Biochemist: The target is a thioredoxin domain-containing protein from Pseudonocardiaceae.

Target sequence: MVPVRVTTKGFAAFGTSADILFIEFDDSRSPVTAAFFRAARRHPEVVFGTVDITAEPELGRAFGISTVPTLMIVRERIVLYTCPVVPTEPLLEELIAKVRTVDMEAARRRLASRPAVAGKGVA

Starting nanobody, numbered sequentially along the chain: DVQLQASGGGSVQAGGSLRLSCVASQNIDIFSATGWYRQVPGSQRERVALILLSYKKYAGSVEGRFTISRDNAKNSIYLQMNNLKPEDSAVYYCRAQNLDGYWGQGTQVTVSS

Co-folded model of the target and the binder:
């Protein structure tokens, strides 16, 4: 698989396209890392997306992206983590393996107990 | 709901070392990026170090001198600071990324010439 380029208009459809989504936010000055593309090839069961925040400023604002690259991890339509990190292959492999072990019932409870800001789930 | 308590600050001469600790009141999710930040009065907070699983990132001004680590069994994050310089003087804070911006309490580090 290659990462899907995500636009503001296409985000809703992208957000429902799989159980596990990895999204790298970049801009024209910080292109998508090679590690992200290689991880997408190794893990066809995970959907990878890229967002250029210069082209899609509404997405950057909606998710509070102030630093690029930023990695966002979504599972079961809940944004689990937003990490201002440069994705490396070892980090991506660790995250992919661990995201399957997340207690999603606990994650849903945390989301339900928060104000509207915490309700920025992909759905 | 997770409270972070930073400690280990103090006064030290240039060239010295300090180890900061940050203890969480309950388990920090392993997917939560955690880090150390510092602030000098009148300046914005700056990120000094970040850890997420095996990934570590440092500010250029401290790379090679500071080491971040995490002990999940103790719910603790550490910052080993070696070869300290007067410009490292600041209040140091720890933060877990997924705590809605909640800052741990700061600990003062003062490095004298």
């Amino acid at each position: 698989m290659v990462p899907v380029r995500v636009t503001t208009k296409g985000f809703a459809a992208f957000g429902t396209s799989a159980d596990i989504l990895f999204i790298e936010f970049d801009d024209s000055r910080s292109p998508v890392t090679a590690a992200f593309f290689r991880a997408a090839r190794r893990h066809p069961e995970v959907v990878f997306g890229t967002v250029d925040i210069t082209a899609e400023p509404e997405l950057g604002r909606a998710f509070g992206i102030s630093t690029v690259p930023t990695l966002m991890i979504v599972r079961e339509r809940i944004v689990l983590y937003t990490c201002p990190v440069v994705p490396t292959e070892p980090l991506l492999e660790e995250l992919i393996a661990k995201v399957r072990t997340v207690d999603m019932e606990a994650a849903r409870r945390r989301l339900a107990s928060r104000p509207a800001v915490a309700g920025k789930g992909v759905a | 709901d997770v409270q972070l308590q930073a400690s280990g600050g103090g006064s030290v001469q240039a060239g010295g070392s300090l180890r900061l600790s940050c203890v969480a009141s309950q388990n920090i999710d392993i997917f939560s990026a955690t880090g150390w930040y510092r602030q000098v009065p009148g300046s914005q907070r700056e990120r000094v170090a970040l850890i997420l699983l095996s990934y570590k990132k440092y500010a250029g001004s401290v790379e090679g001198r500071f080491t971040i680590s995490r002990d999940n069994a103790k719910n603790s994050i550490y910052l080993q600071m070696n070869n300290l310089k007067p410009e490292d003087s600041a209040v140091y804070y720890c933060r877990a990324q997924n705590l809605d911006g909640y800052w741990g309490q700061g600990t003062q580090v003062t490095v004298s010439s």

Structural biologist: All structures and binding changes here are computed predictions, not measurements.

Biochemist: Is predicted binding lower or higher after N98F in the binder?

Structural biologist: Higher. With Asn98 in CDR3, the nanobody has no reliable placement. Phe98 rests against the target's Val102 and Arg110, so its ring probably supplies a nonpolar anchor. This design becomes the reference.

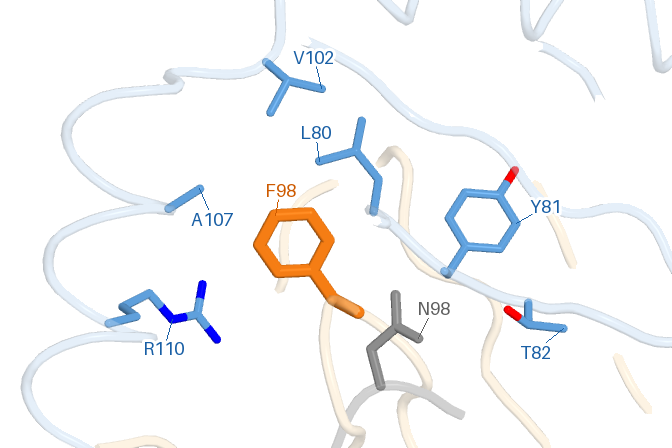
N98F near target Leu80, Val102 and Arg110, with the old side chain gray, the new one orange and target residues blue. Dashes in these pictures mark polar contacts in a single prediction; the discussion ignores those that don't recur across predictions.

Biochemist: With L99G next door, would you expect a stronger or weaker binder?

Structural biologist: Weaker, in the prediction. Leu99 pairs its backbone with the target's Leu80 and nestles among Leu80, Ala107, Arg110 and Leu111. Glycine removes that side chain and probably loosens the loop, leaving the placement uncertain.

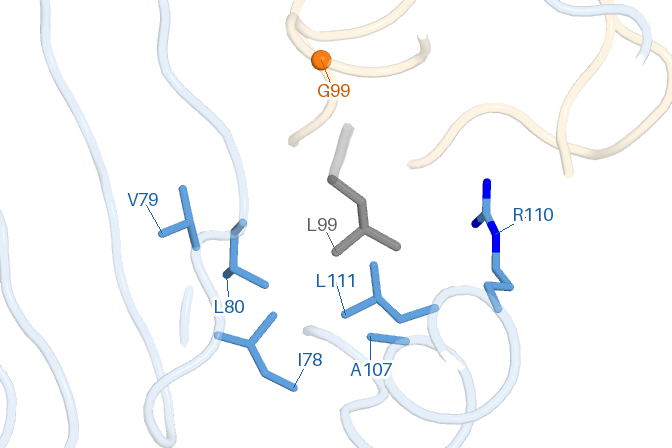
L99G laid onto the earlier design's pose, near target Leu80, Ala107, Arg110 and Leu111.

Biochemist: Give me a call on K57D: keep, cut or indifferent?

Structural biologist: Keep; predicted binding improves greatly. Lys57 in CDR2 only grazes the target's Pro84 and Val86, and Asp57 has no lasting contact. Elsewhere, target Arg110 gains a backbone hydrogen bond from binder Phe98 and a salt bridge with binder Asp100. The local contacts don't explain the gain. The reference is now N98F+K57D.

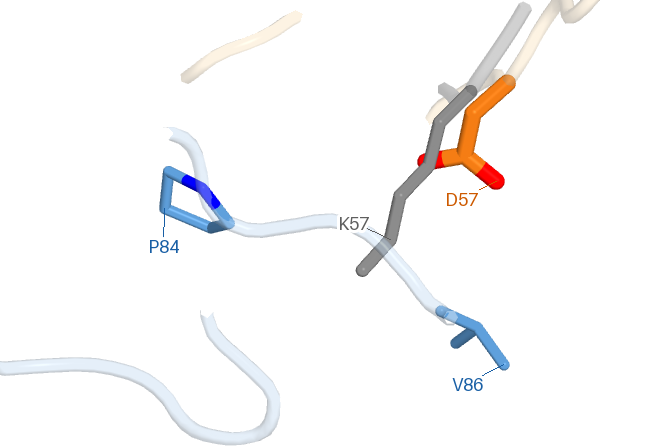
K57D near target Pro84 and Val86.

Biochemist: What consequence does F31S have?

Structural biologist: Predicted binding becomes much weaker. Phe31 in CDR1 sits among the target's Ile73, Leu80, Tyr81, Leu95, Lys98, Val99 and Val102, with a backbone hydrogen bond to Tyr81. Serine holds none of these, and seems too small for that largely hydrophobic pocket. A new salt bridge from binder Asp29 to target Lys98 doesn't compensate.

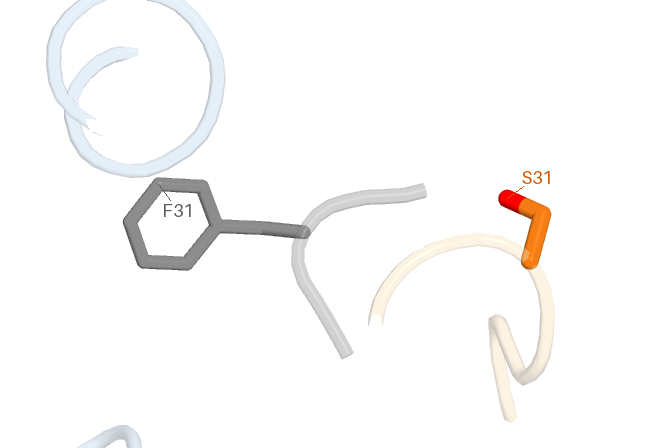
F31S, with the old binder laid onto the new pose and no target residue close enough to draw.

Biochemist: Does Y102I send predicted binding lower or higher?

Structural biologist: Lower. The binder's Tyr102, in CDR3, lies against target Arg110 and hydrogen-bonds to it. Isoleucine, lacking both ring and hydroxyl, merely brushes target Arg114. Binder Gln97 also loses its hydrogen bond to the backbone of target Thr82.

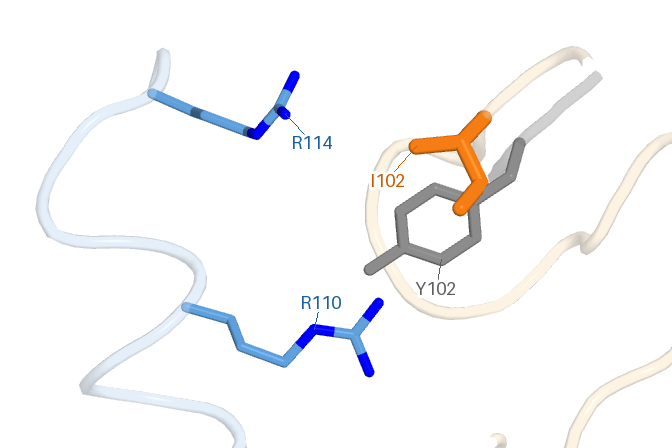
Y102I near target Arg110 and Arg114.

Biochemist: Would F98L make a stronger or weaker binder?

Structural biologist: A much weaker one, as modelled. In the reference, Phe98 covers the target's Leu80 and Val102 while its backbone bonds to Arg110. Leucine yields no dependable pose, suggesting that hydrophobicity alone is not enough.

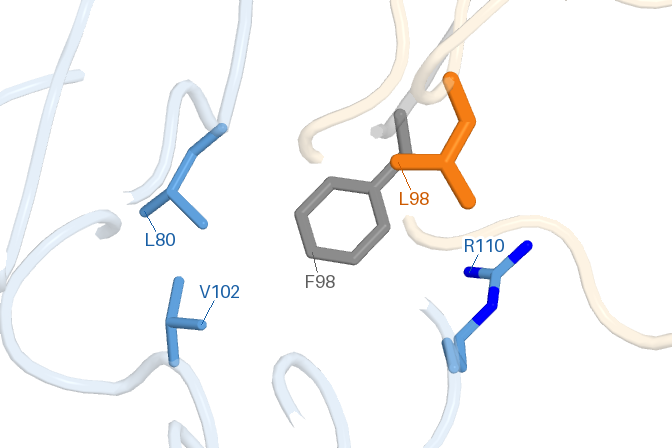
F98L near target Leu80, Val102 and Arg110.

Biochemist: And F98D: keep, cut or indifferent?

Structural biologist: Cut; predicted binding worsens sharply. Aspartate retains none of the phenylalanine's contacts, the nanobody shifts, and its Phe31 leaves target Leu80. A short, charged side chain is probably a poor cover for this nonpolar patch.

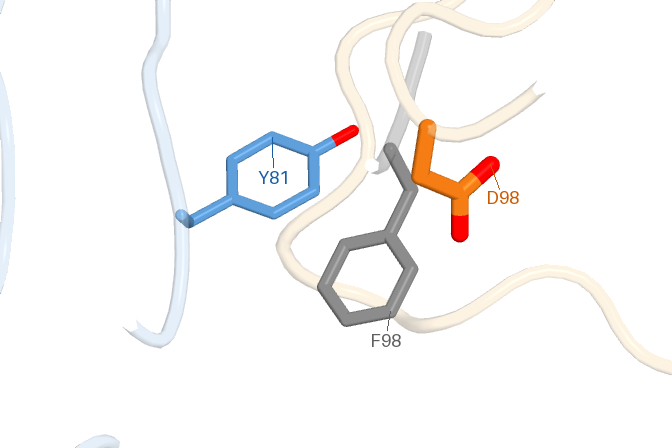
F98D, with the old binder laid onto the new pose, near target Tyr81.

Biochemist: What does Y102L do to binding?

Structural biologist: It is predicted to become much weaker. Leucine gives up the tyrosine's hold on target Arg110 and only skims Arg114. The hydrogen bonds from binder Gln97 and Phe98 go too. With isoleucine also losing, the ring, the hydroxyl or both seem to matter.

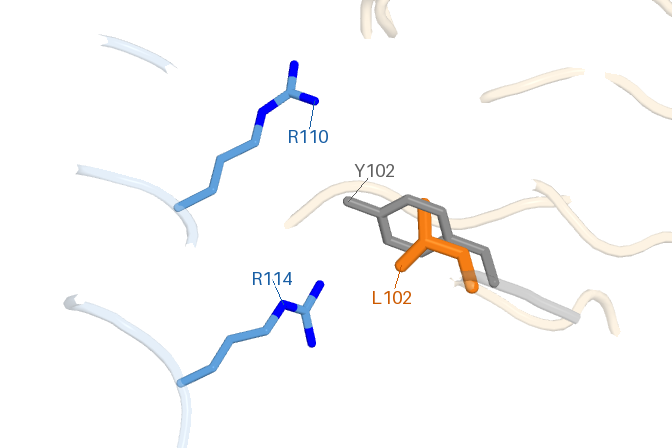
Y102L near target Arg110 and Arg114.

Biochemist: Is computed binding lower or higher after S54R?

Structural biologist: Far lower. Ser54 in CDR2 hydrogen-bonds to target Glu94 through both backbone and side chain. Arginine replaces these with packing and a salt bridge to Glu94, while binder Phe98 loses its bond to target Arg110. I infer that the serine's close fit matters more than complementary charge.

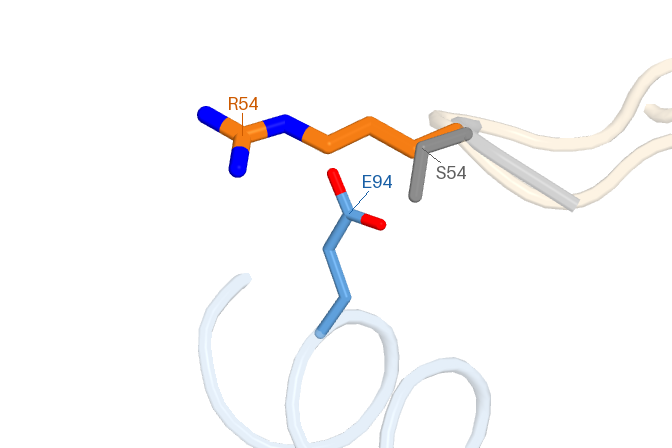
S54R beside target Glu94.

Biochemist: Would you expect D100Y to bind more strongly or more weakly?

Structural biologist: Neither; the prediction is comparable to the reference. Asp100 in CDR3 forms salt bridges with the target's Arg110 and Arg114. Tyrosine instead leans on Leu111 and Arg114, and binder Gln97 gains contact with target Tyr81. New packing may offset the lost charge pairing. The reference keeps Asp100.

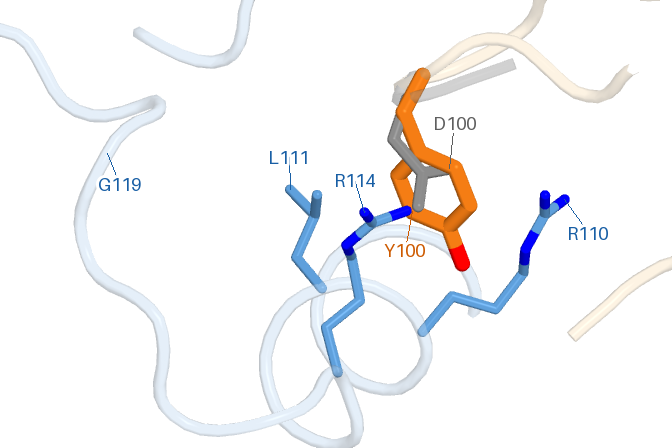
D100Y near target Arg110, Leu111 and Arg114.

Biochemist: What's your call on D100Q?

Structural biologist: Indifferent; predicted binding is flat, so the reference stands. Glutamine loses the salt bridges but still rests on target Arg114. As with tyrosine, binder Phe98 and Tyr102 loosen their grip on target Arg110 while binder Gln97 reaches Tyr81. The charge here appears dispensable.

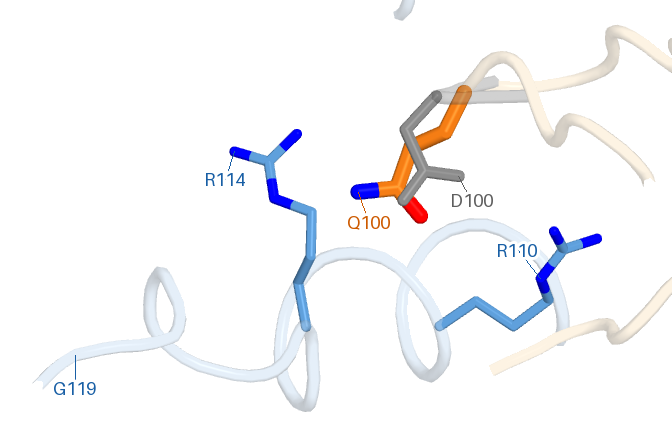
D100Q near target Arg110 and Arg114.

Biochemist: What follows from F98M?

Structural biologist: Predicted binding becomes far weaker. Phenylalanine's contacts with target Leu80, Val102 and Arg110 give way to an uncertain placement. Methionine is nonpolar but flexible; taken with asparagine, leucine and aspartate, it suggests that this spot needs a broad, rigid ring.

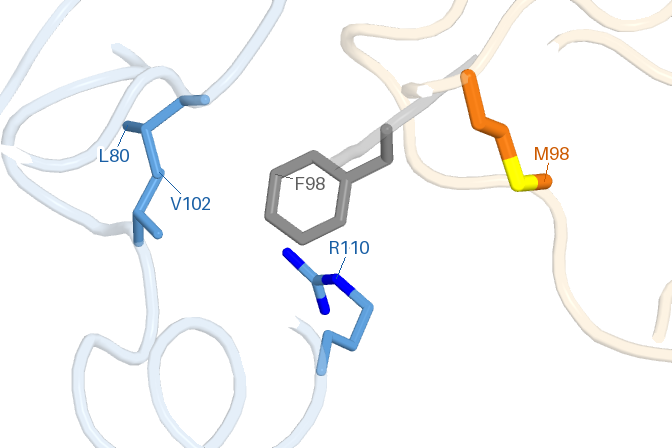
F98M near target Leu80, Val102 and Arg110.

Biochemist: Lower or higher predicted binding with L99Y?

Structural biologist: Much lower. Tyrosine touches the target's Leu80, Arg110 and Arg114, but loses leucine's backbone pairing with Leu80 and its contacts with Ala107 and Leu111. Binder Phe98 also comes off target Leu80 and Val102. Tyrosine seems too bulky where glycine offered too little.

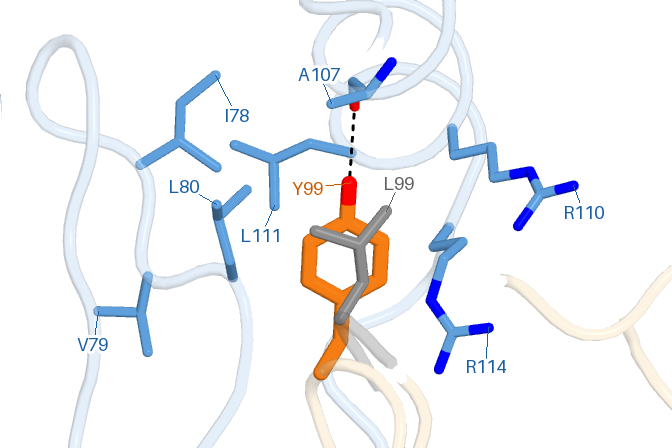
L99Y near target Leu80, Ala107, Arg110, Leu111 and Arg114.

Biochemist: Would S54E give a stronger or weaker binder?

Structural biologist: Far weaker, by prediction. Serine's hydrogen bonds to target Glu94 give way to no settled pose. Like charges may repel, but since arginine also loses, side-chain length could be the shared problem.

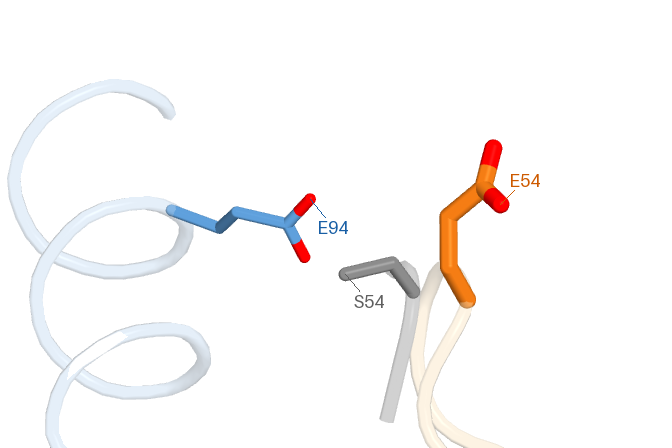
S54E beside target Glu94.

Biochemist: Keep, cut or indifferent on F31T?

Structural biologist: Cut; modelled binding worsens. Like serine, threonine makes no stable contact and vacates the pocket around target Tyr81 and Leu95, presumably for lack of nonpolar bulk. The contacts don't explain why the loss is smaller than with serine.

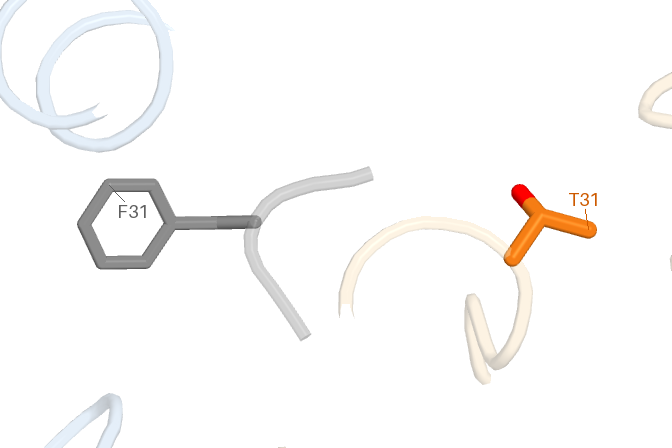
F31T, with the old binder laid onto the new pose and no target residue near enough to show.

Biochemist: How does L52I affect binding?

Structural biologist: It is predicted to become stronger. Leu52 in CDR2 touches the target's Tyr81, Leu91 and Leu95; isoleucine keeps only Leu91. However, binder Ala33 now meets target Tyr81 and binder Leu50 meets target Val85, though Asp100 loses its salt bridge to Arg110. Branching nearer the backbone may let the neighbours settle better. L52I joins the reference.

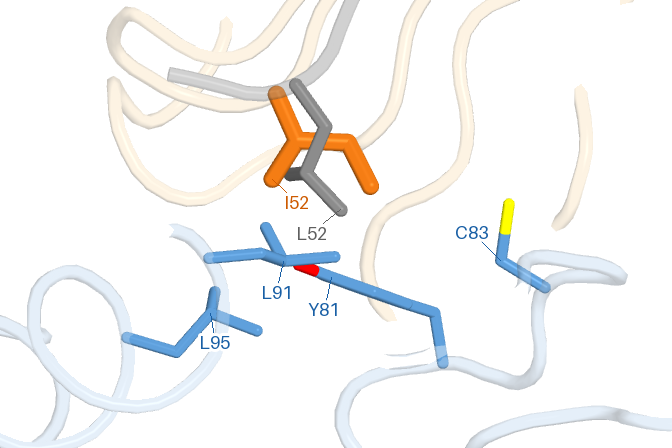
L52I near target Tyr81, Cys83, Leu91 and Leu95.

Biochemist: After F31D, is predicted binding lower or higher?

Structural biologist: Far lower. Aspartate abandons phenylalanine's pocket for a salt bridge with target Arg110. The nanobody shifts, and its Ala33 and Leu50 lose target Cys83. Again, polar contacts seem unable to replace the buried ring.

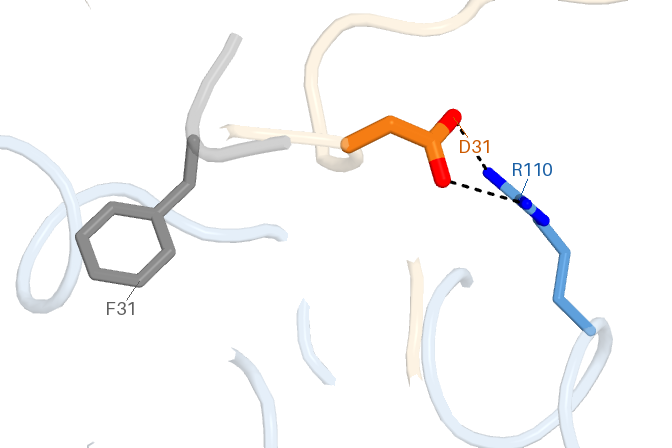
F31D, with the old binder laid onto the new pose, near target Arg110.

Biochemist: Would you call A33S stronger or weaker?

Structural biologist: Weaker, as computed. Ala33 in CDR1 fits against the target's Tyr81 and Cys83, whereas serine keeps only Tyr81. A hydroxyl probably suits this snug, nonpolar spot less well than a bare methyl.

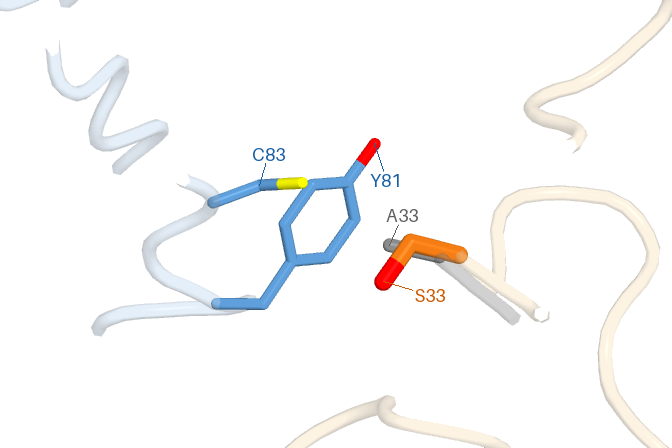
A33S near target Tyr81 and Cys83.

Biochemist: Which design is best overall?

Structural biologist: N98F+K57D+L52I, which has a confidently modelled interface and is predicted to bind far better than the start.

Its sequence is: DVQLQASGGGSVQAGGSLRLSCVASQNIDIFSATGWYRQVPGSQRERVALIILSYKDYAGSVEGRFTISRDNAKNSIYLQMNNLKPEDSAVYYCRAQFLDGYWGQGTQVTVSS

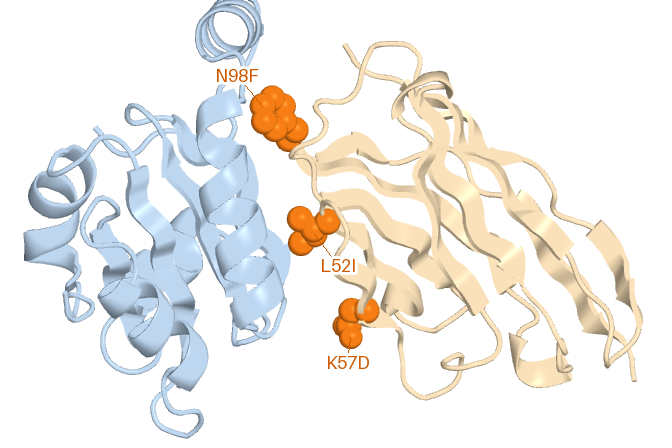
The whole final complex, with the target pale blue, the binder pale orange and the side chains changed by N98F+K57D+L52I as orange spheres.

Biochemist: So what does this target want from a binder?

Structural biologist: The predictions favor well-fitted hydrophobic anchors around the target's strand at Leu80 and Tyr81 and the nearby helices. On the binder, that means Phe31 filling the pocket, Phe98 over target Leu80 and Val102, and Leu99 pairing backbones with Leu80. Small Ala33 and branched Ile52 suit the surface by target Tyr81, Cys83 and Leu91.

Among polar contacts, they favor compact Ser54 at target Glu94 and Tyr102 on target Arg110. Aspartate beats lysine at binder position 57, for unclear reasons, while position 100 tolerates tyrosine or glutamine.

They disfavor small polar residues at binder position 31, losing the ring at 98 or 102, glycine or tyrosine at 99, serine at 33, and long charged side chains at 54. A new salt bridge does not make up for a lost anchor in any of these models.